User: The target is an EthD domain-containing protein from Novosphingobium.
Target sequence: MLIVLGFYRRRPDLSIEQFRTHWRDVHGPLIKRITDAHGLLLRYVQHHLTPDETYPFQEGVTAGAAGGFDGFSEGWFENEQTRDAYFALPAMKTETLEDERQFIDVSATRWVTLDSQHTIISGPSELLINYAQERQSAPVI
Starting binder: MSEIQRRNLEKARKTAEGKDELAEEIVKKIKEILEAGAEDAAAELKAAMKEYKAKSGGPDNAKIILGYAAVILRELRKEEARR

Predicted structure:
């Protein structure tokens, strides 16, 4: 399992609400459609950051989009080969890239691949973690 | 051939279609390995993927084909582990 995080800053001419709305309602469905057609991406989660938040534990730390970011994406792949295949797809190199230019300051984009994960405190079950995404009181697993 | 193998083979085939002889050759090789159903199919596929990567030099269509082949390879290894 390979996890990639992409960190994004909105275009300077957009409000945070414009960025969030486009990302969720335009870019998200685009990723879904490409992935439904081509596979390779196993999980895709958008993390929308709280704007204008002061970092409570250390003065001088940039708060709110920490480091100037407004959000980050989380993508799961089987391995490096499936990741490289996904980003080589024509739709990813054309449609997705063009859509990113509509709302992302692409010069500020950073992304990383996770080397490892270590769960220190389990927290709620994975089903509960996805609660807001799945709607309340879903009766099935 | 499992449904996962079939779906990924078809995606690899569509990626290779009309590109070049090498791309179509690797897809044909993948299909032959899967249809033969030999107990060493995973080892054969891994070897074919390595050879294709070396010959192709890593263009975008090769990356895509190798990605689908990697999914098929994992599925073959799961089948081996059940034996």
């Amino acid at each position: 399992m390979l996890i990639v995080l992409g960190f994004y800053r909105r275009r300077p001419d957009l409000s945070i609400e414009q960025f969030r709305t486009h990302w969720r309602d335009v870019h998200g469905p685009l990723i879904k459609r490409i992935t439904d057609a081509h596979g390779l991406l196993l999980r895709y989660v958008q993390h929308h950051l709280t704007p204008d938040e002061t970092y409570p534990f250390q003065e001088g730390v940039t708060a709110g989009a920490a480091g100037g970011f407004d959000g980050f994406s989380e993508g799961w792949f089987e391995n490096e080969q499936t990741r490289d295949a996904y980003f080589a797809l024509p739709a990813m190199k054309t449609e997705t890239l063009e859509d990113e230019r509509q709302f992302i300051d692409v010069s500020a984009t950073r992304w990383v691949t996770l080397d490892s994960q270590h769960t220190i405190i389990s927290g709620p079950s994975e089903l509960l973690i996805n609660y807001a995404q799945e709607r309340q009181s879903a009766p099935v697993i | 051939m499992s449904e996962i193998q079939r779906r990924n083979l078809e995606k690899a085939r569509k990626t290779a279609e009309g590109k070049d002889e090498l791309a179509e050759e690797i897809v044909k090789k993948i299909k032959e390995i899967l249809e033969a159903g030999a107990e060493d199919a995973a080892a054969e596929l891994k070897a074919a993927m390595k050879e294709y990567k070396a010959k192709s030099g890593g263009p975008d269509n090769a990356k895509i084909i190798l990605g689908y082949a990697a999914v098929i390879l994992r599925e073959l290894r799961k089948e081996e582990a059940r034996r």
Every structure and outcome discussed here is computed, not measured, so read any effect on binding as a prediction.
Begin with N8Y, which puts a large aromatic side chain on the binder's first helix. When compared with the incumbent, does this mutant improve binding to the target?

Model: No, predicted binding declines. Asn8 has no steady contact with the target, and Tyr8 only grazes target residues His38, Gly39 and Leu40. Elsewhere, binder Lys11 gains a hydrogen bond to the backbone of Ala37 and Lys53 a salt bridge with Glu80, while Tyr68 trades its packing on His38 and its bond to that residue's backbone for a bond to the His38 side chain. One possible reason is that the new contacts don't make up for the disturbed Tyr68. The starting design remains the incumbent.

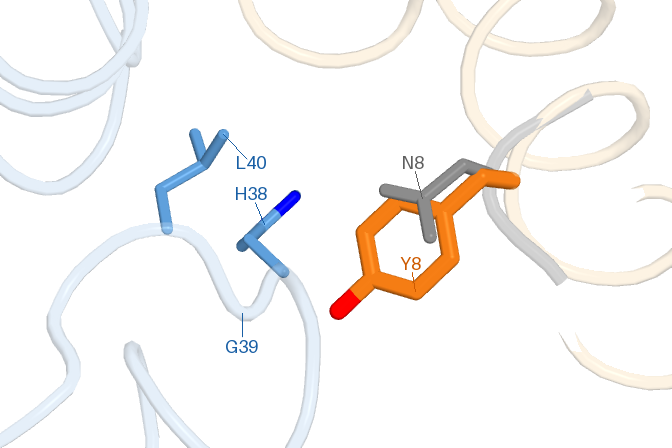
N8Y on the binder, with the old side chain in gray, the new one in orange and target residues His38, Gly39 and Leu40 in blue. Each close-up shows one of several predicted models, with close polar atoms joined by dashes; some don't hold up in repeat predictions, and the text doesn't count them.

User: Next is I64P, in the fourth helix. Claim: this mutant and the incumbent bind the target about equally. True or false?

Model: False; the mutant is predicted to bind far worse. Ile64 packs against target residues Ala85, Ala88 and Leu89, a greasy surface that suits its oily side chain. With Pro64 the model no longer places the binder reliably, so there are no new contacts to read. Proline tends to break helices, which probably explains the damage. Ile64 stays.

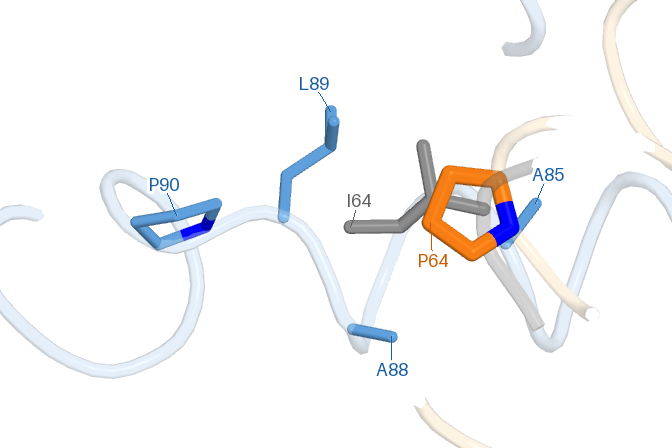
I64P, shown with target residues Ala85, Ala88, Leu89 and Pro90.

User: What about D60Q, one helical turn before Ile64? Does it compromise binding relative to the incumbent?

Model: Yes, the modelled binding is worse. Asp60 packs on the target's Ala88 and Lys93 and forms a salt bridge with Lys93. Gln60 keeps the packing and adds hydrogen bonds to Lys93 and to the backbone of Ala88, but it is neutral. The likely cost is the lost charge attraction to Lys93, which the extra hydrogen bonds don't appear to repay. Asp60 is kept.

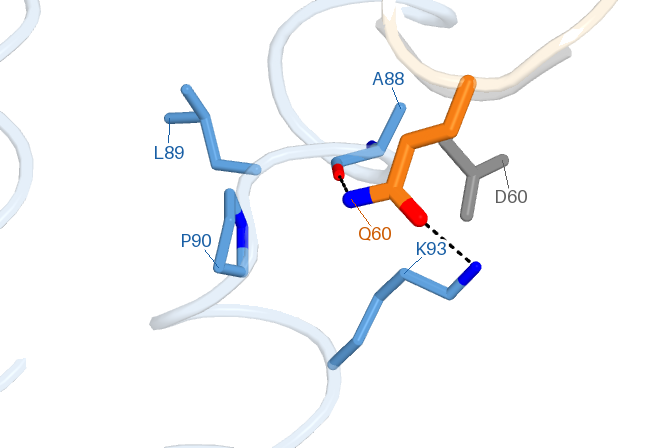
D60Q, shown with target residues Ala88, Leu89, Pro90 and Lys93.

User: Suppose someone swapped in D60V instead. Would that be an upgrade for binding?

Model: No, a downgrade, according to the prediction. Val60 still packs on Ala88 but loses both the packing and the salt bridge with the target's Lys93. A small hydrophobic side chain can't answer a lysine's positive charge, which plausibly accounts for the result. The incumbent is still the starting design.

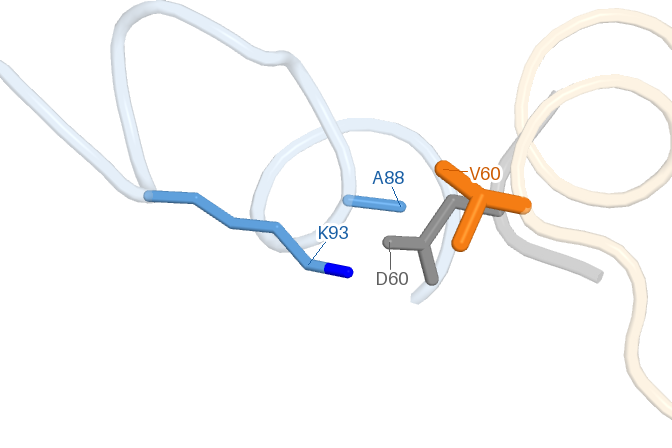
D60V, shown with target residues Ala88 and Lys93.

User: Further along the same helix is A70S. When compared with the incumbent, does this mutant improve binding?

Model: Yes, binding is predicted to improve. Ala70 packs on the target's Gln81. Ser70 gives up that packing but forms a hydrogen bond with Asn79, while binder Tyr68 loses its packing on His38. The gain may come from a small polar side chain meeting a polar stretch of the target. A70S is carried forward, and the mutant becomes the incumbent.

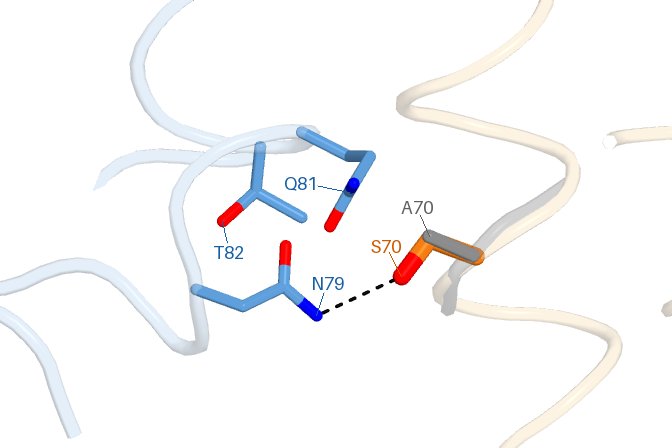
A70S, shown with target residues Asn79, Gln81 and Thr82.

User: Now I64T, on top of A70S. Claim: the mutant and the incumbent bind about equally. True or false?

Model: False; the mutant is expected to bind far worse. Thr64 still packs on the target's Ala85 and gains a hydrogen bond to its backbone, but the packing on Ala88 and Leu89 is gone. Ser70 picks up packing on Gln81, and Lys63 loses its packing on Asp84. The likeliest reason is that a smaller, more polar side chain fills this oily patch poorly. Ile64 is retained.

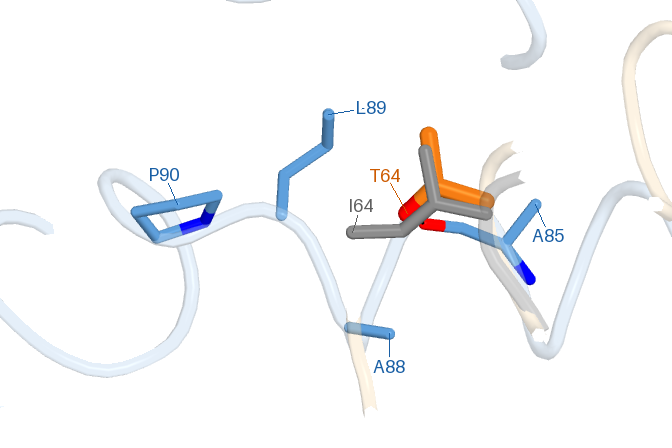
I64T, shown with target residues Ala85, Ala88, Leu89 and Pro90.

User: The next mutant combines D60Q, I64V and L66H. Does it compromise binding relative to the incumbent?

Model: Yes, predicted binding is worse. Gln60 still packs on the target's Ala88 and Lys93 but lacks the salt bridge. Val64 keeps all of Ile64's contacts, and His66 brushes Gln81 as lightly as Leu66 does. Lys63 loses its packing on Asp84. The missing charge at position 60 is a plausible contributor, but the three mutations come together, so the blame can't be divided. None is kept.

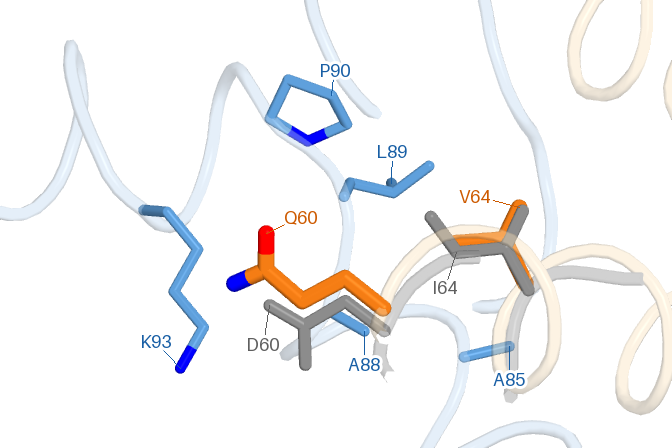
I64V and D60Q, shown with target residues Ala85, Ala88, Leu89, Pro90 and Lys93.

User: Another triple: K11R on the first helix, with I64V and G67E on the fourth. Would that be an upgrade for binding?

Model: No, a large downgrade in the prediction. In the incumbent, Lys11 packs on the target's His38, Ile64 on Ala85, Ala88 and Leu89, and Gly67 sits lightly against Leu40, Gln81, Thr82 and Ala85. The mutant's placement is too uncertain for its contacts to be read. Glutamate is much bulkier than glycine and may crowd that close spot, though nothing here isolates it. The incumbent is unchanged.

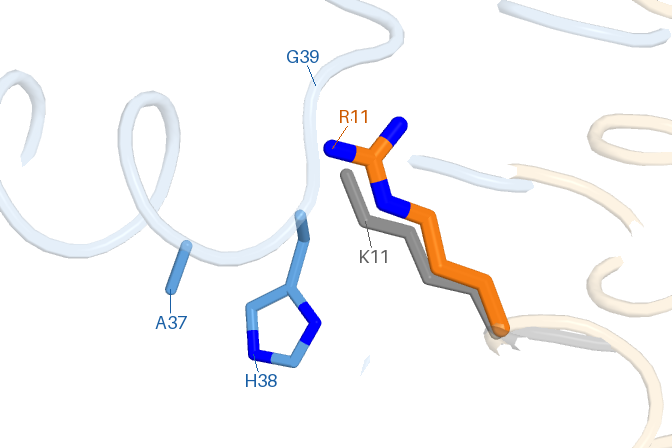
K11R, with the mutant laid onto the earlier design's pose, shown with target residues Ala37, His38 and Gly39.

User: And D60W, I64Y and Y68L together? When compared with the incumbent, is binding improved?

Model: No, it is predicted to decline sharply. The mutations touch three contact positions at once: Asp60 with its salt bridge to Lys93, Ile64 on its oily patch, and Tyr68, which packs on the target's Leu40 and hydrogen-bonds to the backbone of His38. Leucine's side chain can't form that hydrogen bond, and tryptophan carries no charge for Lys93. Either loss could matter, but the model gives no dependable pose and the effects can't be separated. All three original residues stay.

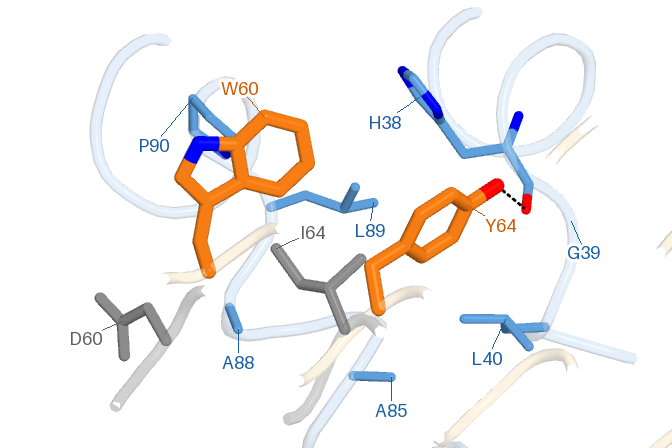
I64Y and D60W, shown with target residues His38, Gly39, Leu40, Ala85, Ala88, Leu89 and Pro90.

User: D60Q comes up again, this time alone on the incumbent that carries Ser70. Claim: the two bind about equally. True or false?

Model: False; the mutant is predicted to bind far worse, a larger drop than the same mutation shows in the starting design. Gln60 packs on the target's Ala88 and Lys93, as Asp60 does, but the salt bridge is gone and no hydrogen bond replaces it here. That again points to the value of a negative charge facing Lys93. Asp60 remains.

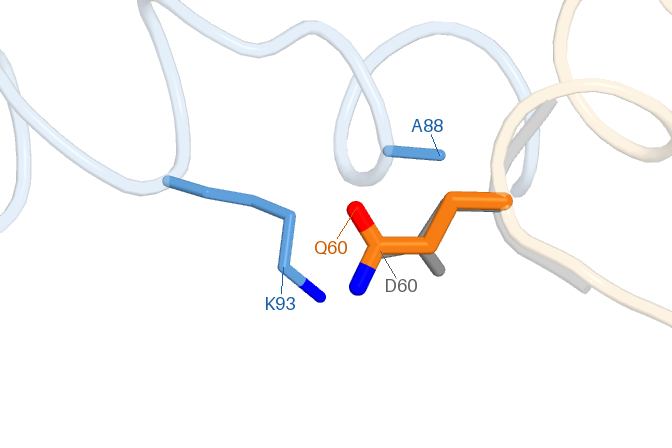
D60Q in the design carrying Ser70, shown with target residues Ala88 and Lys93.

User: Does combining D60Q, I64V and V71A compromise binding relative to the incumbent?

Model: Yes, heavily, by the prediction. Val71 makes only light contact with the target's Leu40 and Thr82, and Ala71 is smaller still. The mutant has no trustworthy pose, so its contacts explain nothing directly. D60Q alone is already predicted to be harmful in this incumbent, so it may account for much of the loss; the shares of I64V and V71A are unknown. Nothing is carried forward.

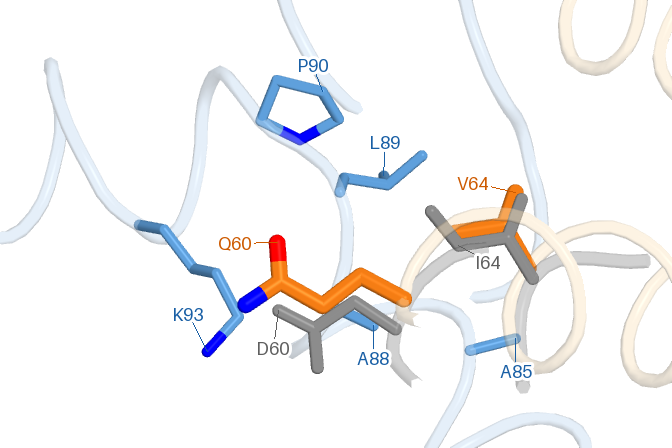
I64V and D60Q, shown with target residues Ala85, Ala88, Leu89, Pro90 and Lys93.

User: Suppose someone swapped in D60L, I64F and S70T. Would that be an upgrade?

Model: No, a steep downgrade is predicted. Leu60 can't pair with the target's Lys93, Phe64 puts a bulky ring where Ile64 packs, and Thr70 replaces the serine that hydrogen-bonds to Asn79. With no reliable pose, it is unclear which change does the harm, though losing the charge at position 60 is a reasonable suspect. The incumbent holds.

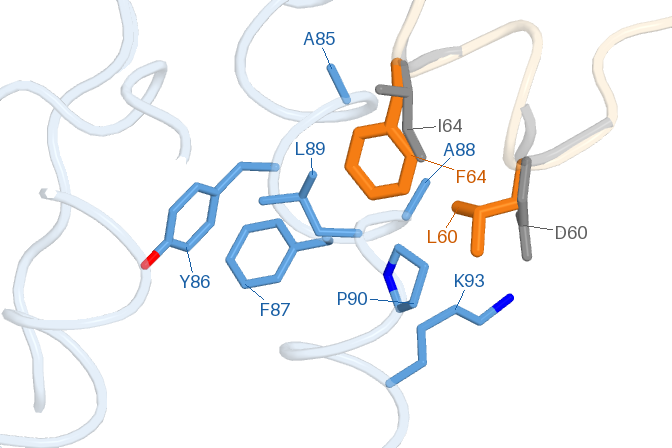
I64F and D60L, with the mutant laid onto the earlier design's pose, shown with target residues Ala85, Tyr86, Phe87, Ala88, Leu89, Pro90 and Lys93.

User: Take D60I by itself. When compared with the incumbent, does it improve binding?

Model: No, the computed binding is far worse. Ile60 does pack on both Ala88 and Lys93 of the target, but it has no charge to offer the lysine. The hydrogen bond between Ser70 and Asn79 disappears as well. Packing alone seems not to be enough at this position. Asp60 stays.

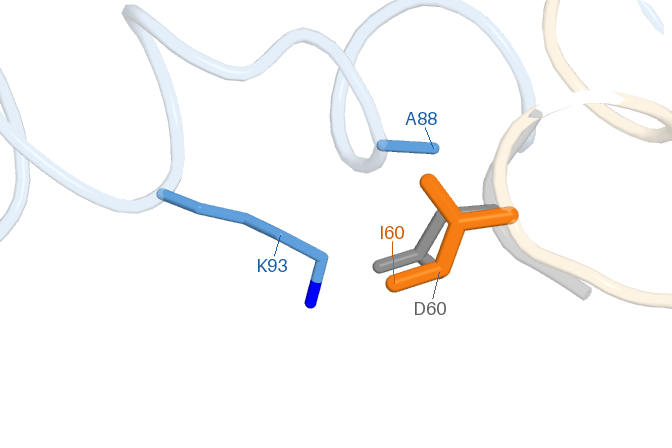
D60I, shown with target residues Ala88 and Lys93.

User: D60E keeps the negative charge. Claim: this mutant and the incumbent bind about equally. True or false?

Model: False; the mutant is predicted to bind worse. Glu60 reproduces the listed contacts, packing on the target's Ala88 and Lys93 and keeping the salt bridge with Lys93, so the contacts don't explain the drop. Glutamate is longer than aspartate, and the shorter side chain may simply fit better. The incumbent keeps Asp60.

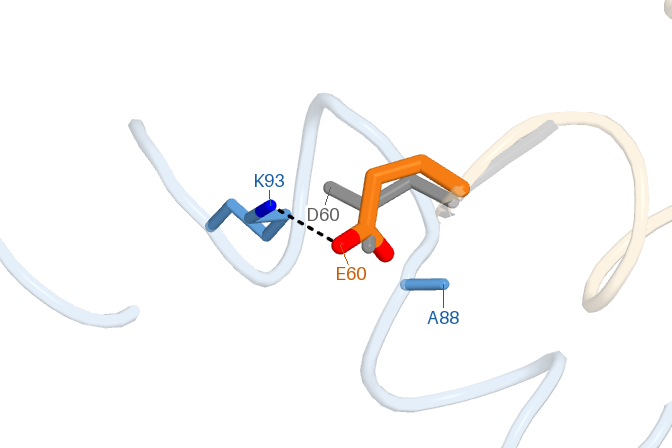
D60E, shown with target residues Ala88 and Lys93.

User: Next door is N61D. Does it compromise binding relative to the incumbent?

Model: No, it is a predicted improvement. Neither Asn61 nor Asp61 has a steady contact with the target. The one recorded change is elsewhere: Ser70 now packs on Gln81 as well as hydrogen-bonding to Asn79. How a mutation at position 61 would bring that about isn't clear from the contacts. N61D joins A70S in the new incumbent.

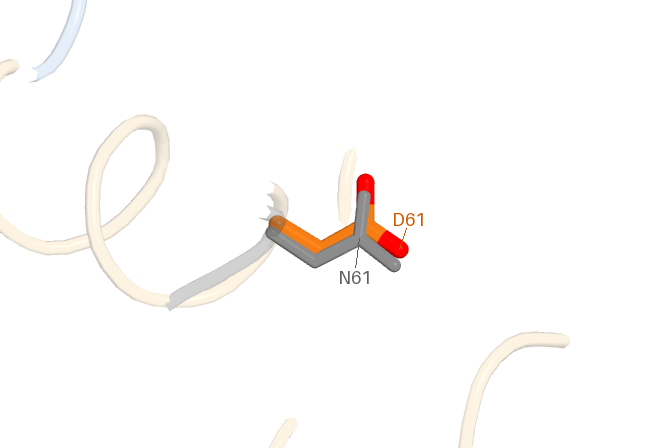
N61D, with no target residue close enough to be drawn.

User: Would L66F be an upgrade for binding?

Model: No, a downgrade, as modelled. Leu66 only skims the target's Gln81, and Phe66 does the same, so the larger aromatic ring earns no real contact. The contacts don't show why binding should get worse. Leu66 stays.

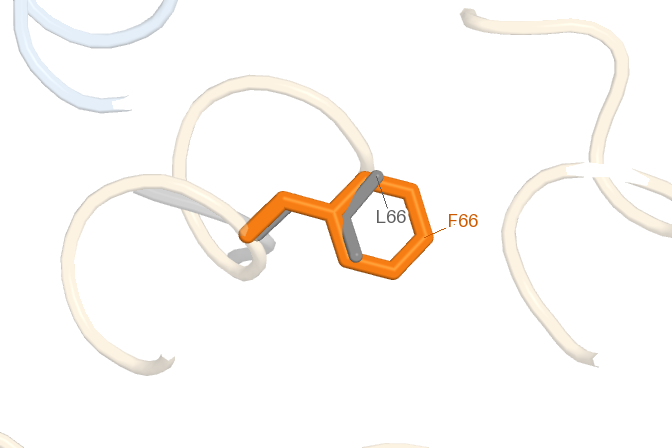
L66F, with no target residue close enough to be drawn.

User: One more triple: K11L on the first helix, L34I on the second and R74K on the fourth. When compared with the incumbent, is binding improved?

Model: Yes, the prediction is better binding. Leu11 packs on the target's His38 just as Lys11 does, position 34 has no steady target contact before or after, and Lys74 preserves Arg74's packing and salt bridge with Glu78. The new contact comes from binder Arg7, which hydrogen-bonds to the backbone of Asp36. That bond may help, but no single mutation can be credited. All three are carried forward.

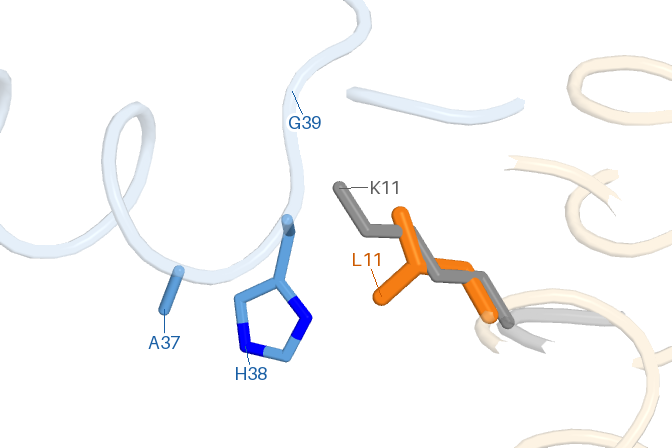
K11L, shown with target residues Ala37, His38 and Gly39.

User: Which design is best overall, and how does it compare with the start?

Model: It is this last mutant, carrying K11L, L34I, N61D, A70S and R74K. It is predicted to bind far better than the starting design.
Final binder: MSEIQRRNLELARKTAEGKDELAEEIVKKIKEIIEAGAEDAAAELKAAMKEYKAKSGGPDDAKIILGYASVILKELRKEEARR

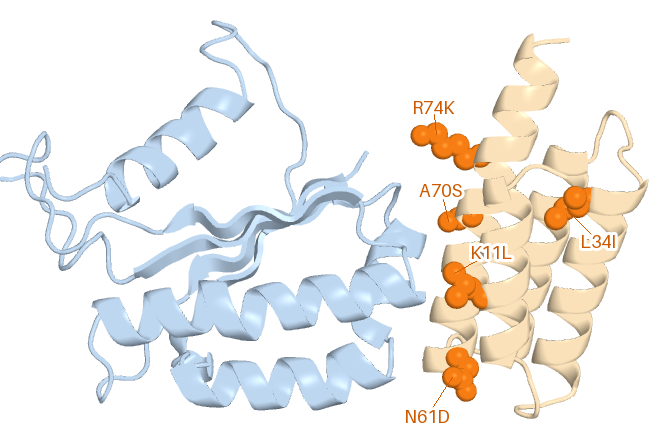
The whole final complex, with the target in pale blue, the binder in pale orange and the side chains that differ from the start as orange spheres.

User: So what does this target want from a binder?

Model: The predictions favor a fourth helix that carries most of the interface. Position 60 wants a short, negatively charged side chain facing the target's Lys93: neutral Gln, Val and Ile all do worse alone, and so does the longer Glu. Position 64 wants an oily side chain against Ala85, Ala88 and Leu89. Ile is the best seen; Pro and Thr are each strongly unfavorable, while Val, Tyr and Phe appear only in losing combinations, so their own effects are unknown.

Position 70 favors a small polar residue, with Ser reaching Asn79 and Gln81. Position 74 wants a positive charge for Glu78, which both Arg and Lys supply. Tyr68 is worth keeping for its contacts with His38 and Leu40, though its replacement is tried only alongside other changes. On the first helix, Leu11 packs on His38 and Arg7 reaches the backbone of Asp36, but the benefit of K11L itself isn't isolated.

Avoid removing the charge at position 60, breaking the helix at 64 or making that spot polar. Don't count on added aromatic bulk at the edges either: N8Y and L66F touch the target only lightly, and both are predicted to weaken binding.